# Nanobody design against a Thermotogae iron-molybdenum cofactor biosynthesis domain

A methionine on one of the target's helices offers its flexible, nonpolar side chain to the binder, with a proline beside it and an asparagine and a lysine farther along. The target is a dinitrogenase iron-molybdenum cofactor biosynthesis domain-containing protein from Thermotogae, possibly one domain of it, and the binder is a 119-residue nanobody. Nothing here is measured in a lab: the structures are predicted, and every outcome is computed from them.

Target sequence: MKIAVPVKEKSMNSIPDDRFARAKYFLIYDPETGNEEYIEPDNSVAHGAGPMAVNMLTKKGVDALIAFHLGGNAIQAIEAAGIAFYEAFVGTAKENIDAVLRKRK

Starting binder: EVQLVESGGGLVQPGGSLRLSCAASGRTISGYDMGWFRQAPGQEREFVALIFVLINFIDYSDSAKGRFTISRDNAKNTVYLQMNSLKPEDTGVYFCAAQSLTSDYEFYWGQGTQVTVSS

The two are predicted to dock like this:
Amino acid sequence: MKIAVPVKEKSMNSIPDDRFARAKYFLIYDPETGNEEYIEPDNSVAHGAGPMAVNMLTKKGVDALIAFHLGGNAIQAIEAAGIAFYEAFVGTAKENIDAVLRKRK
Amino acid sequence: EVQLVESGGGLVQPGGSLRLSCAASGRTISGYDMGWFRQAPGQEREFVALIFVLINFIDYSDSAKGRFTISRDNAKNTVYLQMNSLKPEDTGVYFCAAQSLTSDYEFYWGQGTQVTVSS
Repeated sequence: MKIAVPVKEKSMNSIPDDRFARAKYFLIYDPETGNEEYIEPDNSVAHGAGPMAVNMLTKKGVDALIAFHLGGNAIQAIEAAGIAFYEAFVGTAKENIDAVLRKRK
Repeated sequence: EVQLVESGGGLVQPGGSLRLSCAASGRTISGYDMGWFRQAPGQEREFVALIFVLINFIDYSDSAKGRFTISRDNAKNTVYLQMNSLKPEDTGVYFCAAQSLTSDYEFYWGQGTQVTVSS
């Protein structure tokens, strides 16, 4: 089960970015392998970022997204993609990921 | 590589309709997220509509919602944009776009077809 978190730095100790579609990075964490992948979104194409970000997460095999909020068509795209959405809390990406993993045991 | 050729553009009065076609060759469109972008002179290319295959989701820009419909015909290897209730601000060059279903983020583009909405 791969978990995505929009983050401000390339680190598990980063706080989640409060912007989903225009986040500085996406952390993709695989708890089975411990692998951390960081993706810097391509912002060269203007507008329409929410569903495009969701599509990118699907291509990466993401099963769950942790973010403070989703806006616009991103909510509809997440539901269509079958990606579970969890609301982030104030803390590190690691703390948020660990909380989600405990809920899904 | 996928190659894209747009057609169906032209001059139309406000309130009119046009149907754009994008004939694909070299690859089948089933392997791509397919869509339409447009560009007015002196402006950046802007998103109009996109079919996301993996998530079975169709996204439209705010300006396109309710007026434009994207569709595709895999048997004809063709993507369409039905444009209704056209406005002068819809004037521009319309580009067909394809993005591979892999982790490649690049779009492949056609040459474009001109749409002019004018009295």

Numbering runs sequentially along each chain and follows no antibody scheme. At the start, the binder's Phe52 (CDR2) and Phe107 (CDR3) both lie against that methionine, target Met52, while binder Asp33 (CDR1) pairs with target Asn55 and Lys59. Each trial changes the parent, meaning the best binder so far.

Trial 1. Changing aspartate 59 to glutamate and serine 103 to glycine ranks far worse. In the parent, Asp59 of CDR2 rests on target Pro51 and hydrogen bonds to target Asn73, while Ser103 of CDR3 has no steady contact. The variant cannot be placed with confidence. A longer acid might fit poorly, or glycine might loosen the loop, but the two effects cannot be separated.

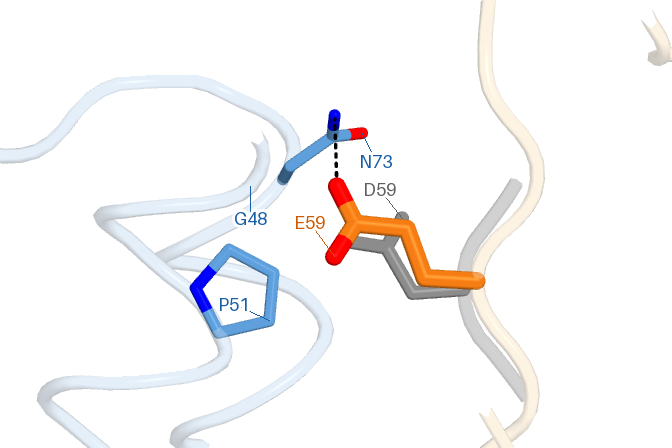
Binder aspartate 59 to glutamate near target Gly48, Pro51 and Asn73, with the old side chain gray, the new one orange and target residues blue. Here and below, any dashes link polar atoms that lie close in one sampled model; only those that persist from model to model count as bonds in the text.

Trial 2. With phenylalanine 52 to tyrosine, the design ranks about the same. The ring still covers target Pro51, Met52 and Asn55, and a hydrogen bond forms to the backbone of target Met52. That bond may only repay the cost of taking a hydroxyl out of water. The parent keeps Phe52.

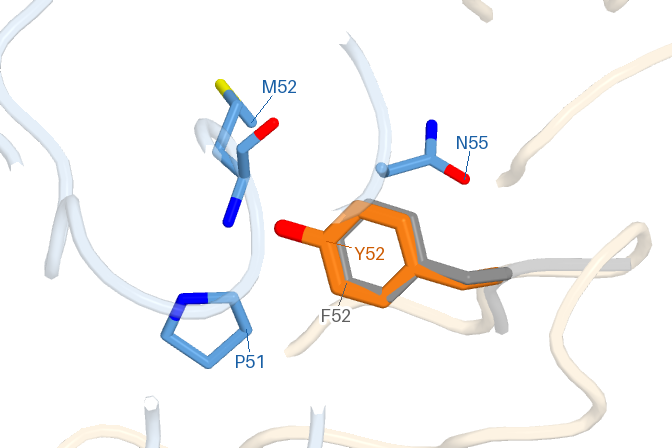
Binder phenylalanine 52 to tyrosine beside target Pro51, Met52 and Asn55.

Trial 3. Serine 100 to leucine, in CDR3, is computed to be neutral. Either residue makes a backbone hydrogen bond to target Lys59, and the larger side chain finds no packing partner. Binder Ser103 gains its own backbone bond to that lysine, without evident benefit, and the change is not kept.

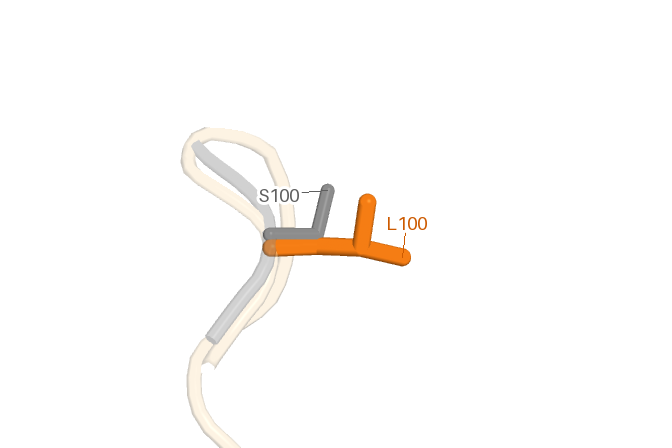
Binder serine 100 to leucine, with no target residue near enough to draw.

Trial 4. Tyrosine 105 to asparagine leaves the modelled interaction about as strong as before. The CDR3 tyrosine lies against target Met56, whereas asparagine only grazes target Asp42 and Lys59. The ring's contact therefore seems to contribute little. The parent is unchanged.

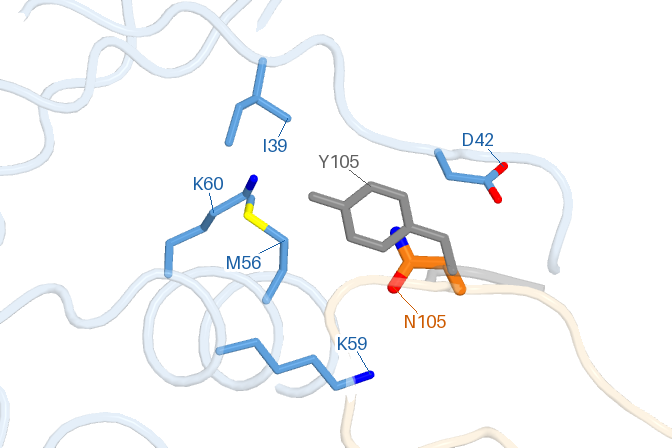
Binder tyrosine 105 to asparagine among target Ile39, Asp42, Met56, Lys59 and Lys60.

Trial 5. Together, glutamine 99 to leucine and serine 100 to proline rank better. Leu99 gives up the glutamine's hydrogen bond to target Lys59 and only brushes target Met52, Asn55 and Lys59, while Pro100 retains the backbone bond to Lys59. Farther along CDR3, Ser103 bonds to the same lysine through its backbone, and Asp104 gains packing on target Met56 and a salt bridge to target Lys60. The pair may settle the loop against the helix, and it carries forward into the new parent.

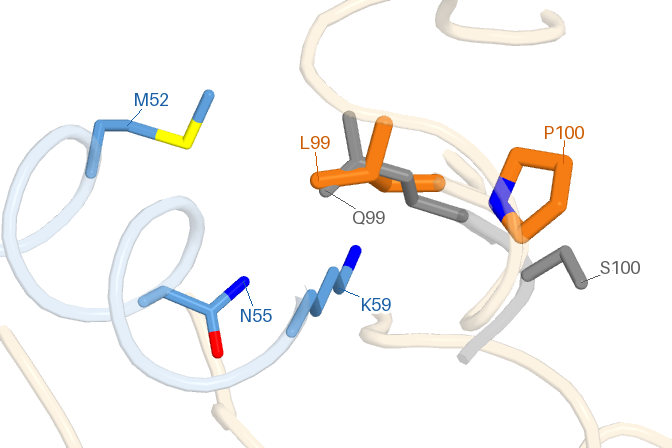
Binder glutamine 99 to leucine and serine 100 to proline, with target Met52, Asn55 and Lys59.

Trial 6. Serine 103 to arginine with phenylalanine 107 to isoleucine is computed to be highly unfavorable. In the parent, Ser103 has its backbone bond to target Lys59 and Phe107 presses on target Met52. The variant has no reliable predicted arrangement. Either a positive charge near the target's lysines or the loss of the ring could be responsible.

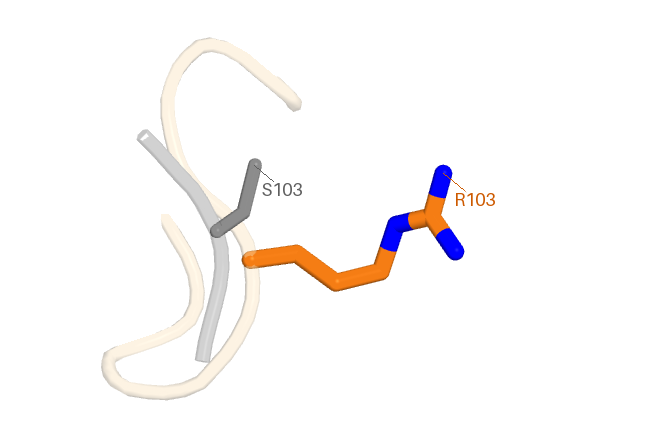
Binder serine 103 to arginine, with no target residue within drawing range.

Trial 7. Phenylalanine 107 to serine makes the modelled interaction much weaker. A small polar side chain cannot cover target Met52 as the ring does, and the complex is no longer predicted with confidence. This single change points to Phe107 as an anchor, and suggests that losing it could also account for trial 6.

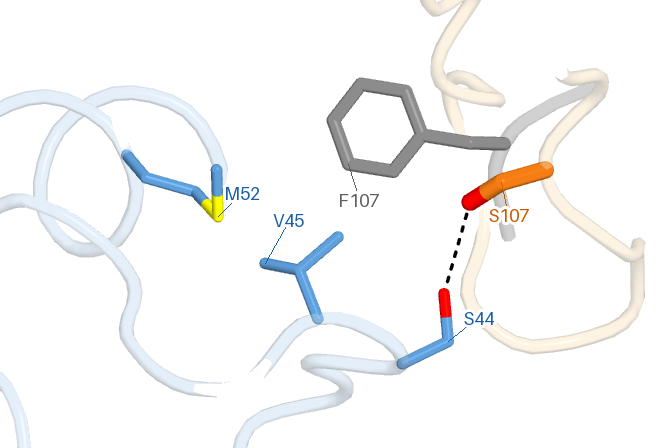
Binder phenylalanine 107 to serine near target Ser44, Val45 and Met52.

Trial 8. The combination of phenylalanine 52 to isoleucine and serine 103 to arginine ranks worse. Binder Ile52 still meets target Pro51 and Asn55 but no longer packs against target Met52, and Arg103 preserves the backbone bond to target Lys59. New contacts from binder Leu54 to target Thr58 and binder Ile55 to target Ala80 do not compensate. The lost methionine contact is a plausible cause, though the arginine may share the blame.

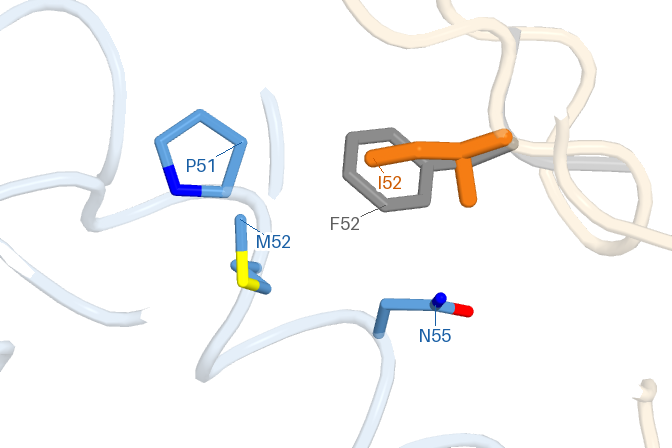
Binder phenylalanine 52 to isoleucine against target Pro51, Met52 and Asn55.

Trial 9. After valine 53 to isoleucine, the ranking is essentially unchanged. Neither side chain at this CDR2 position touches the target steadily, so the extra carbon has little to work on. A new contact between framework Trp109 and target Val45 brings no clear gain, and the parent keeps Val53.

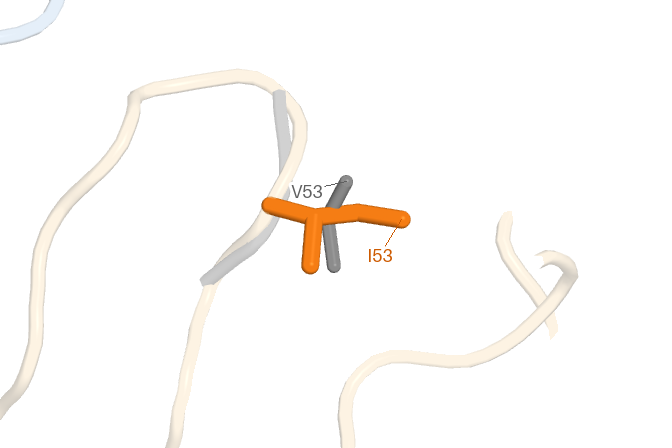
Binder valine 53 to isoleucine, with no target residue close enough to show.

Trial 10. Phenylalanine 52 to tyrosine plus proline 100 to serine is computed to be neutral. Tyr52 again keeps the ring's packing and bonds to the backbone of target Met52, and Ser100 maintains the backbone bond to target Lys59. Proline thus appears replaceable, at least alongside Tyr52. The parent stays as it is.

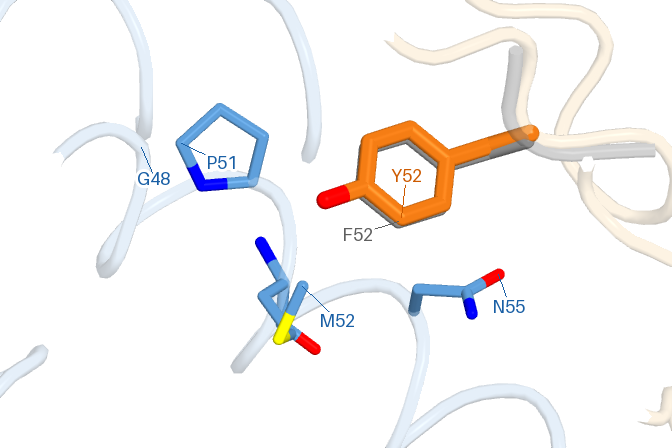
Binder phenylalanine 52 to tyrosine, with target Gly48, Pro51, Met52 and Asn55.

Trial 11. With aspartate 33 to leucine and phenylalanine 52 to leucine, the design ranks far worse. Leucine can reproduce neither Asp33's hydrogen bond to target Asn55 nor its salt bridge to target Lys59, and at binder position 52 it offers less surface than the ring. No dependable binding geometry emerges, and either loss could be the reason.

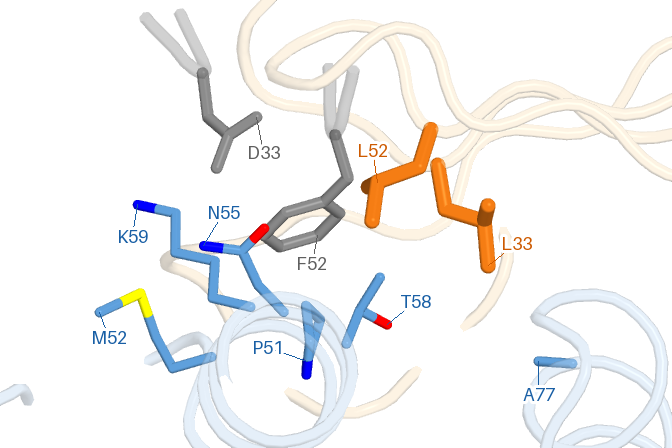
Binder phenylalanine 52 to leucine and aspartate 33 to leucine, with target Pro51, Met52, Asn55, Thr58, Lys59 and Ala77.

Trial 12. Changing leucine 50 to isoleucine and phenylalanine 52 to serine greatly weakens the modelled interaction. The parent's Leu50 only skims target Met52, while its Phe52 spans target Pro51, Met52 and Asn55. The variant's placement is uncertain. Removing the ring is the likelier cause, since it supplies most of the contact, but it is not tested alone.

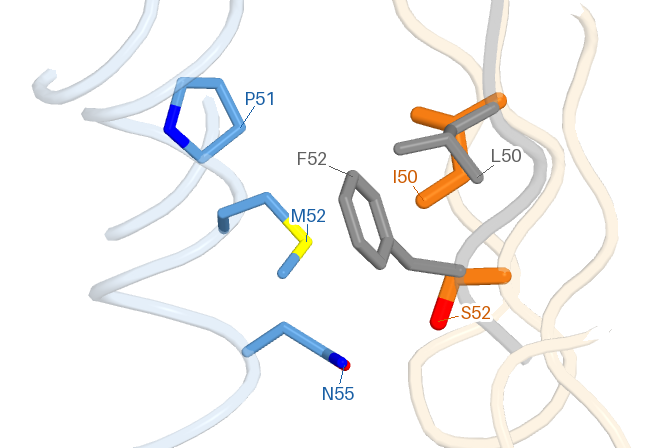
Binder phenylalanine 52 to serine and leucine 50 to isoleucine, laid onto the earlier design's pose beside target Pro51, Met52 and Asn55.

Trial 13. Proline 100 to glutamine is computed to be unfavorable. The backbone hydrogen bond to target Lys59 fades to a slight touch. Serine, leucine and proline all support that bond in earlier trials, so it may matter more than any particular side chain. The contacts do not reveal why glutamine disturbs it.

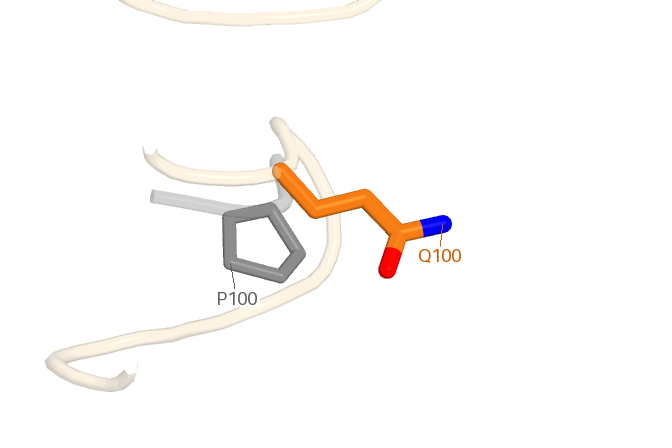
Binder proline 100 to glutamine, with no target residue near enough to appear.

Trial 14. Serine 103 to tryptophan ranks worse. Trp103 makes only marginal contact with target Lys59 in place of the backbone bond, and neighboring Asp104 loses its salt bridge to target Lys60. Arginine keeps the backbone bond in trial 8, so the rigid bulk of tryptophan, more than its length, may be shifting the loop.

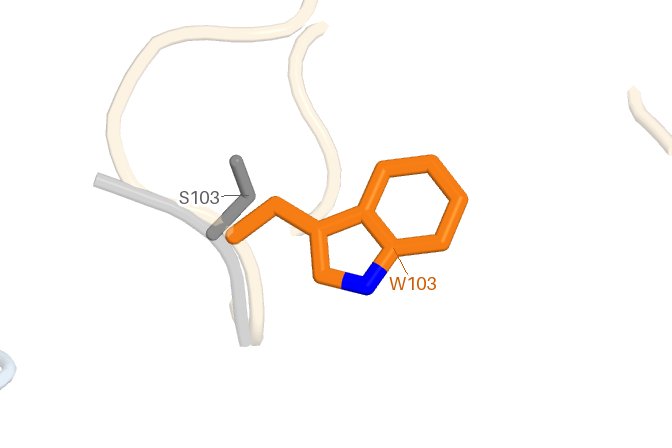
Binder serine 103 to tryptophan, with no target residue close enough to draw.

Trial 15. With aspartate 104 to serine, the modelled interaction gets stronger. Ser104 stays against target Met56 but has no salt bridge to target Lys60, and binder Asp59 loses its hydrogen bond to target Asn73. These losses do not explain the gain. One possibility is that a charge beside the nonpolar methionine costs more than the salt bridge returns. This variant becomes the parent.

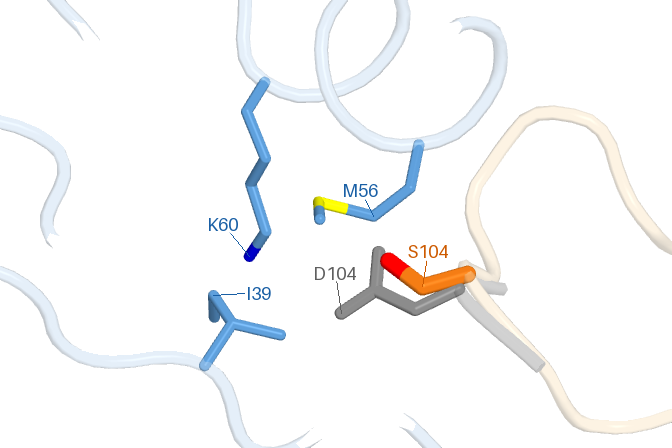
Binder aspartate 104 to serine near target Ile39, Met56 and Lys60.

Trial 16. Leucine 99 to tyrosine with proline 100 to asparagine is computed to be very unfavorable. By now the parent's Leu99 sits against target Met52, with Pro100 bonding through its backbone to target Lys59. The variant yields no trustworthy complex. Tyrosine may crowd the methionine, or asparagine may unsettle the loop as glutamine seems to.

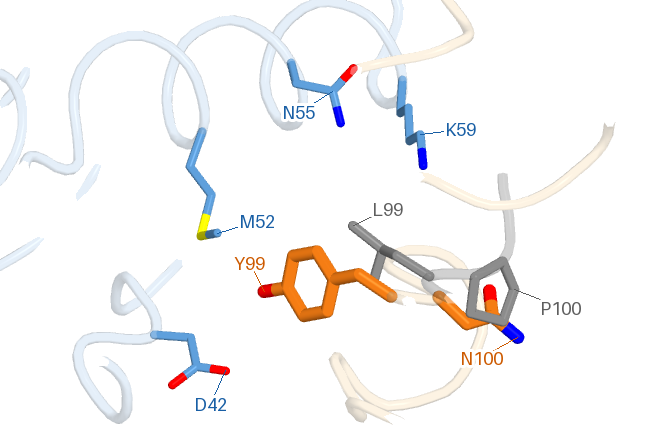
Binder leucine 99 to tyrosine and proline 100 to asparagine, with target Asp42, Met52, Asn55 and Lys59.

Trial 17. Asparagine 56 to glycine together with serine 104 to leucine ranks better. Where Ser104 meets only target Met56, Leu104 also reaches target Ile39, Lys59 and Lys60, whose long carbon chains suit a nonpolar partner. Binder position 56, in CDR2, has no steady contact before or after, but adjacent Ile55 gains target Val54 and Ala80. Binder Tyr105 leaves target Met56. Leucine's wider packing and a CDR2 turn eased by glycine could both contribute, and both changes enter the parent.

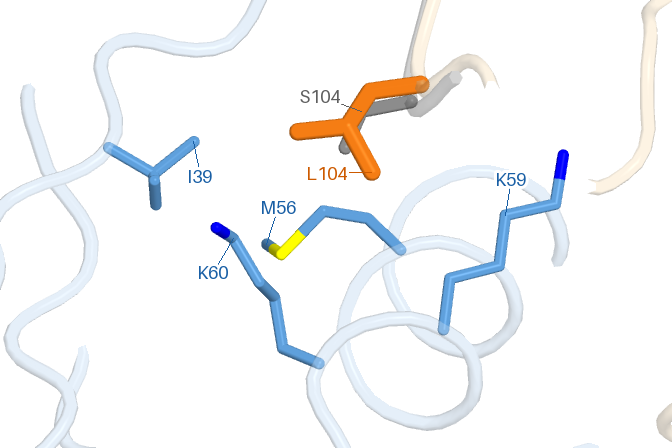
Binder serine 104 to leucine among target Ile39, Met56, Lys59 and Lys60.

Trial 18. Tyrosine 105 to phenylalanine is computed to make little difference. Both rings lie on target Pro41 and Asp42, and phenylalanine trades contact with target Met52 for target Ile39. As in trial 4, the position seems tolerant, and Tyr105 stays.

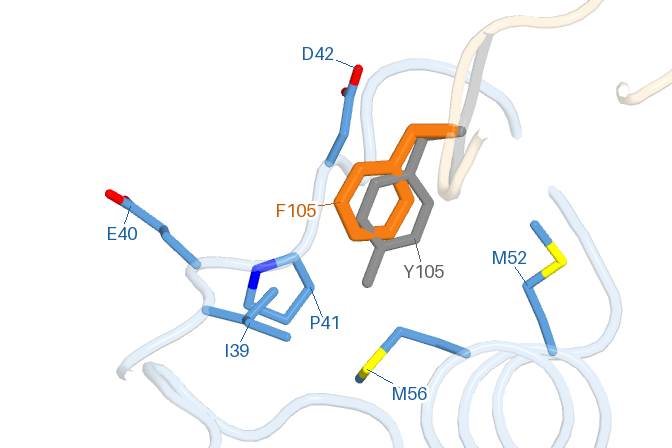
Binder tyrosine 105 to phenylalanine, with target Ile39, Glu40, Pro41, Asp42, Met52 and Met56.

The best design overall comes from trial 17 and differs from the start at Gly56, Leu99, Pro100 and Leu104. It ranks far better than the starting binder, and its interface is predicted with confidence.

Final binder: EVQLVESGGGLVQPGGSLRLSCAASGRTISGYDMGWFRQAPGQEREFVALIFVLIGFIDYSDSAKGRFTISRDNAKNTVYLQMNSLKPEDTGVYFCAALPLTSLYEFYWGQGTQVTVSS

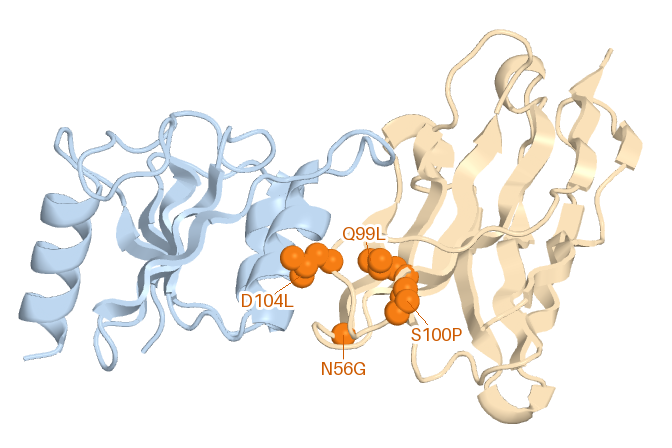
The whole final complex, with the target pale blue, the binder pale orange and the side chains that differ from the start as orange spheres.

Against this target, the predictions favor nonpolar cover around target Met52: phenylalanine at binder position 107, phenylalanine or tyrosine at 52, and leucine at 99. Every variant lacking the ring at 52 or 107 ranks worse, though only serine at 107 is tested alone. At binder position 104 they favor an uncharged side chain over aspartate, with leucine in the best design filling the patch formed by target Ile39, Met56, Lys59 and Lys60.

The main polar partner is target Lys59, held by binder Asp33 and the backbones of binder residues 100 and 103. The predictions favor proline or serine at 100 and serine at 103, and disfavor glutamine at 100 and tryptophan at 103. Binder Asp33 and Asp59, the latter bonding to target Asn73, are prudent to keep, although each is changed only as part of a pair.

Binder Ile55 and Phe57 extend the modelled interface toward target Ala80, and framework Phe37, Phe47 and Trp109 cover the target loop at Val45 and Gly48, but none of these is varied. Binder positions 53 and 105 accept the changes tried without predicted gain.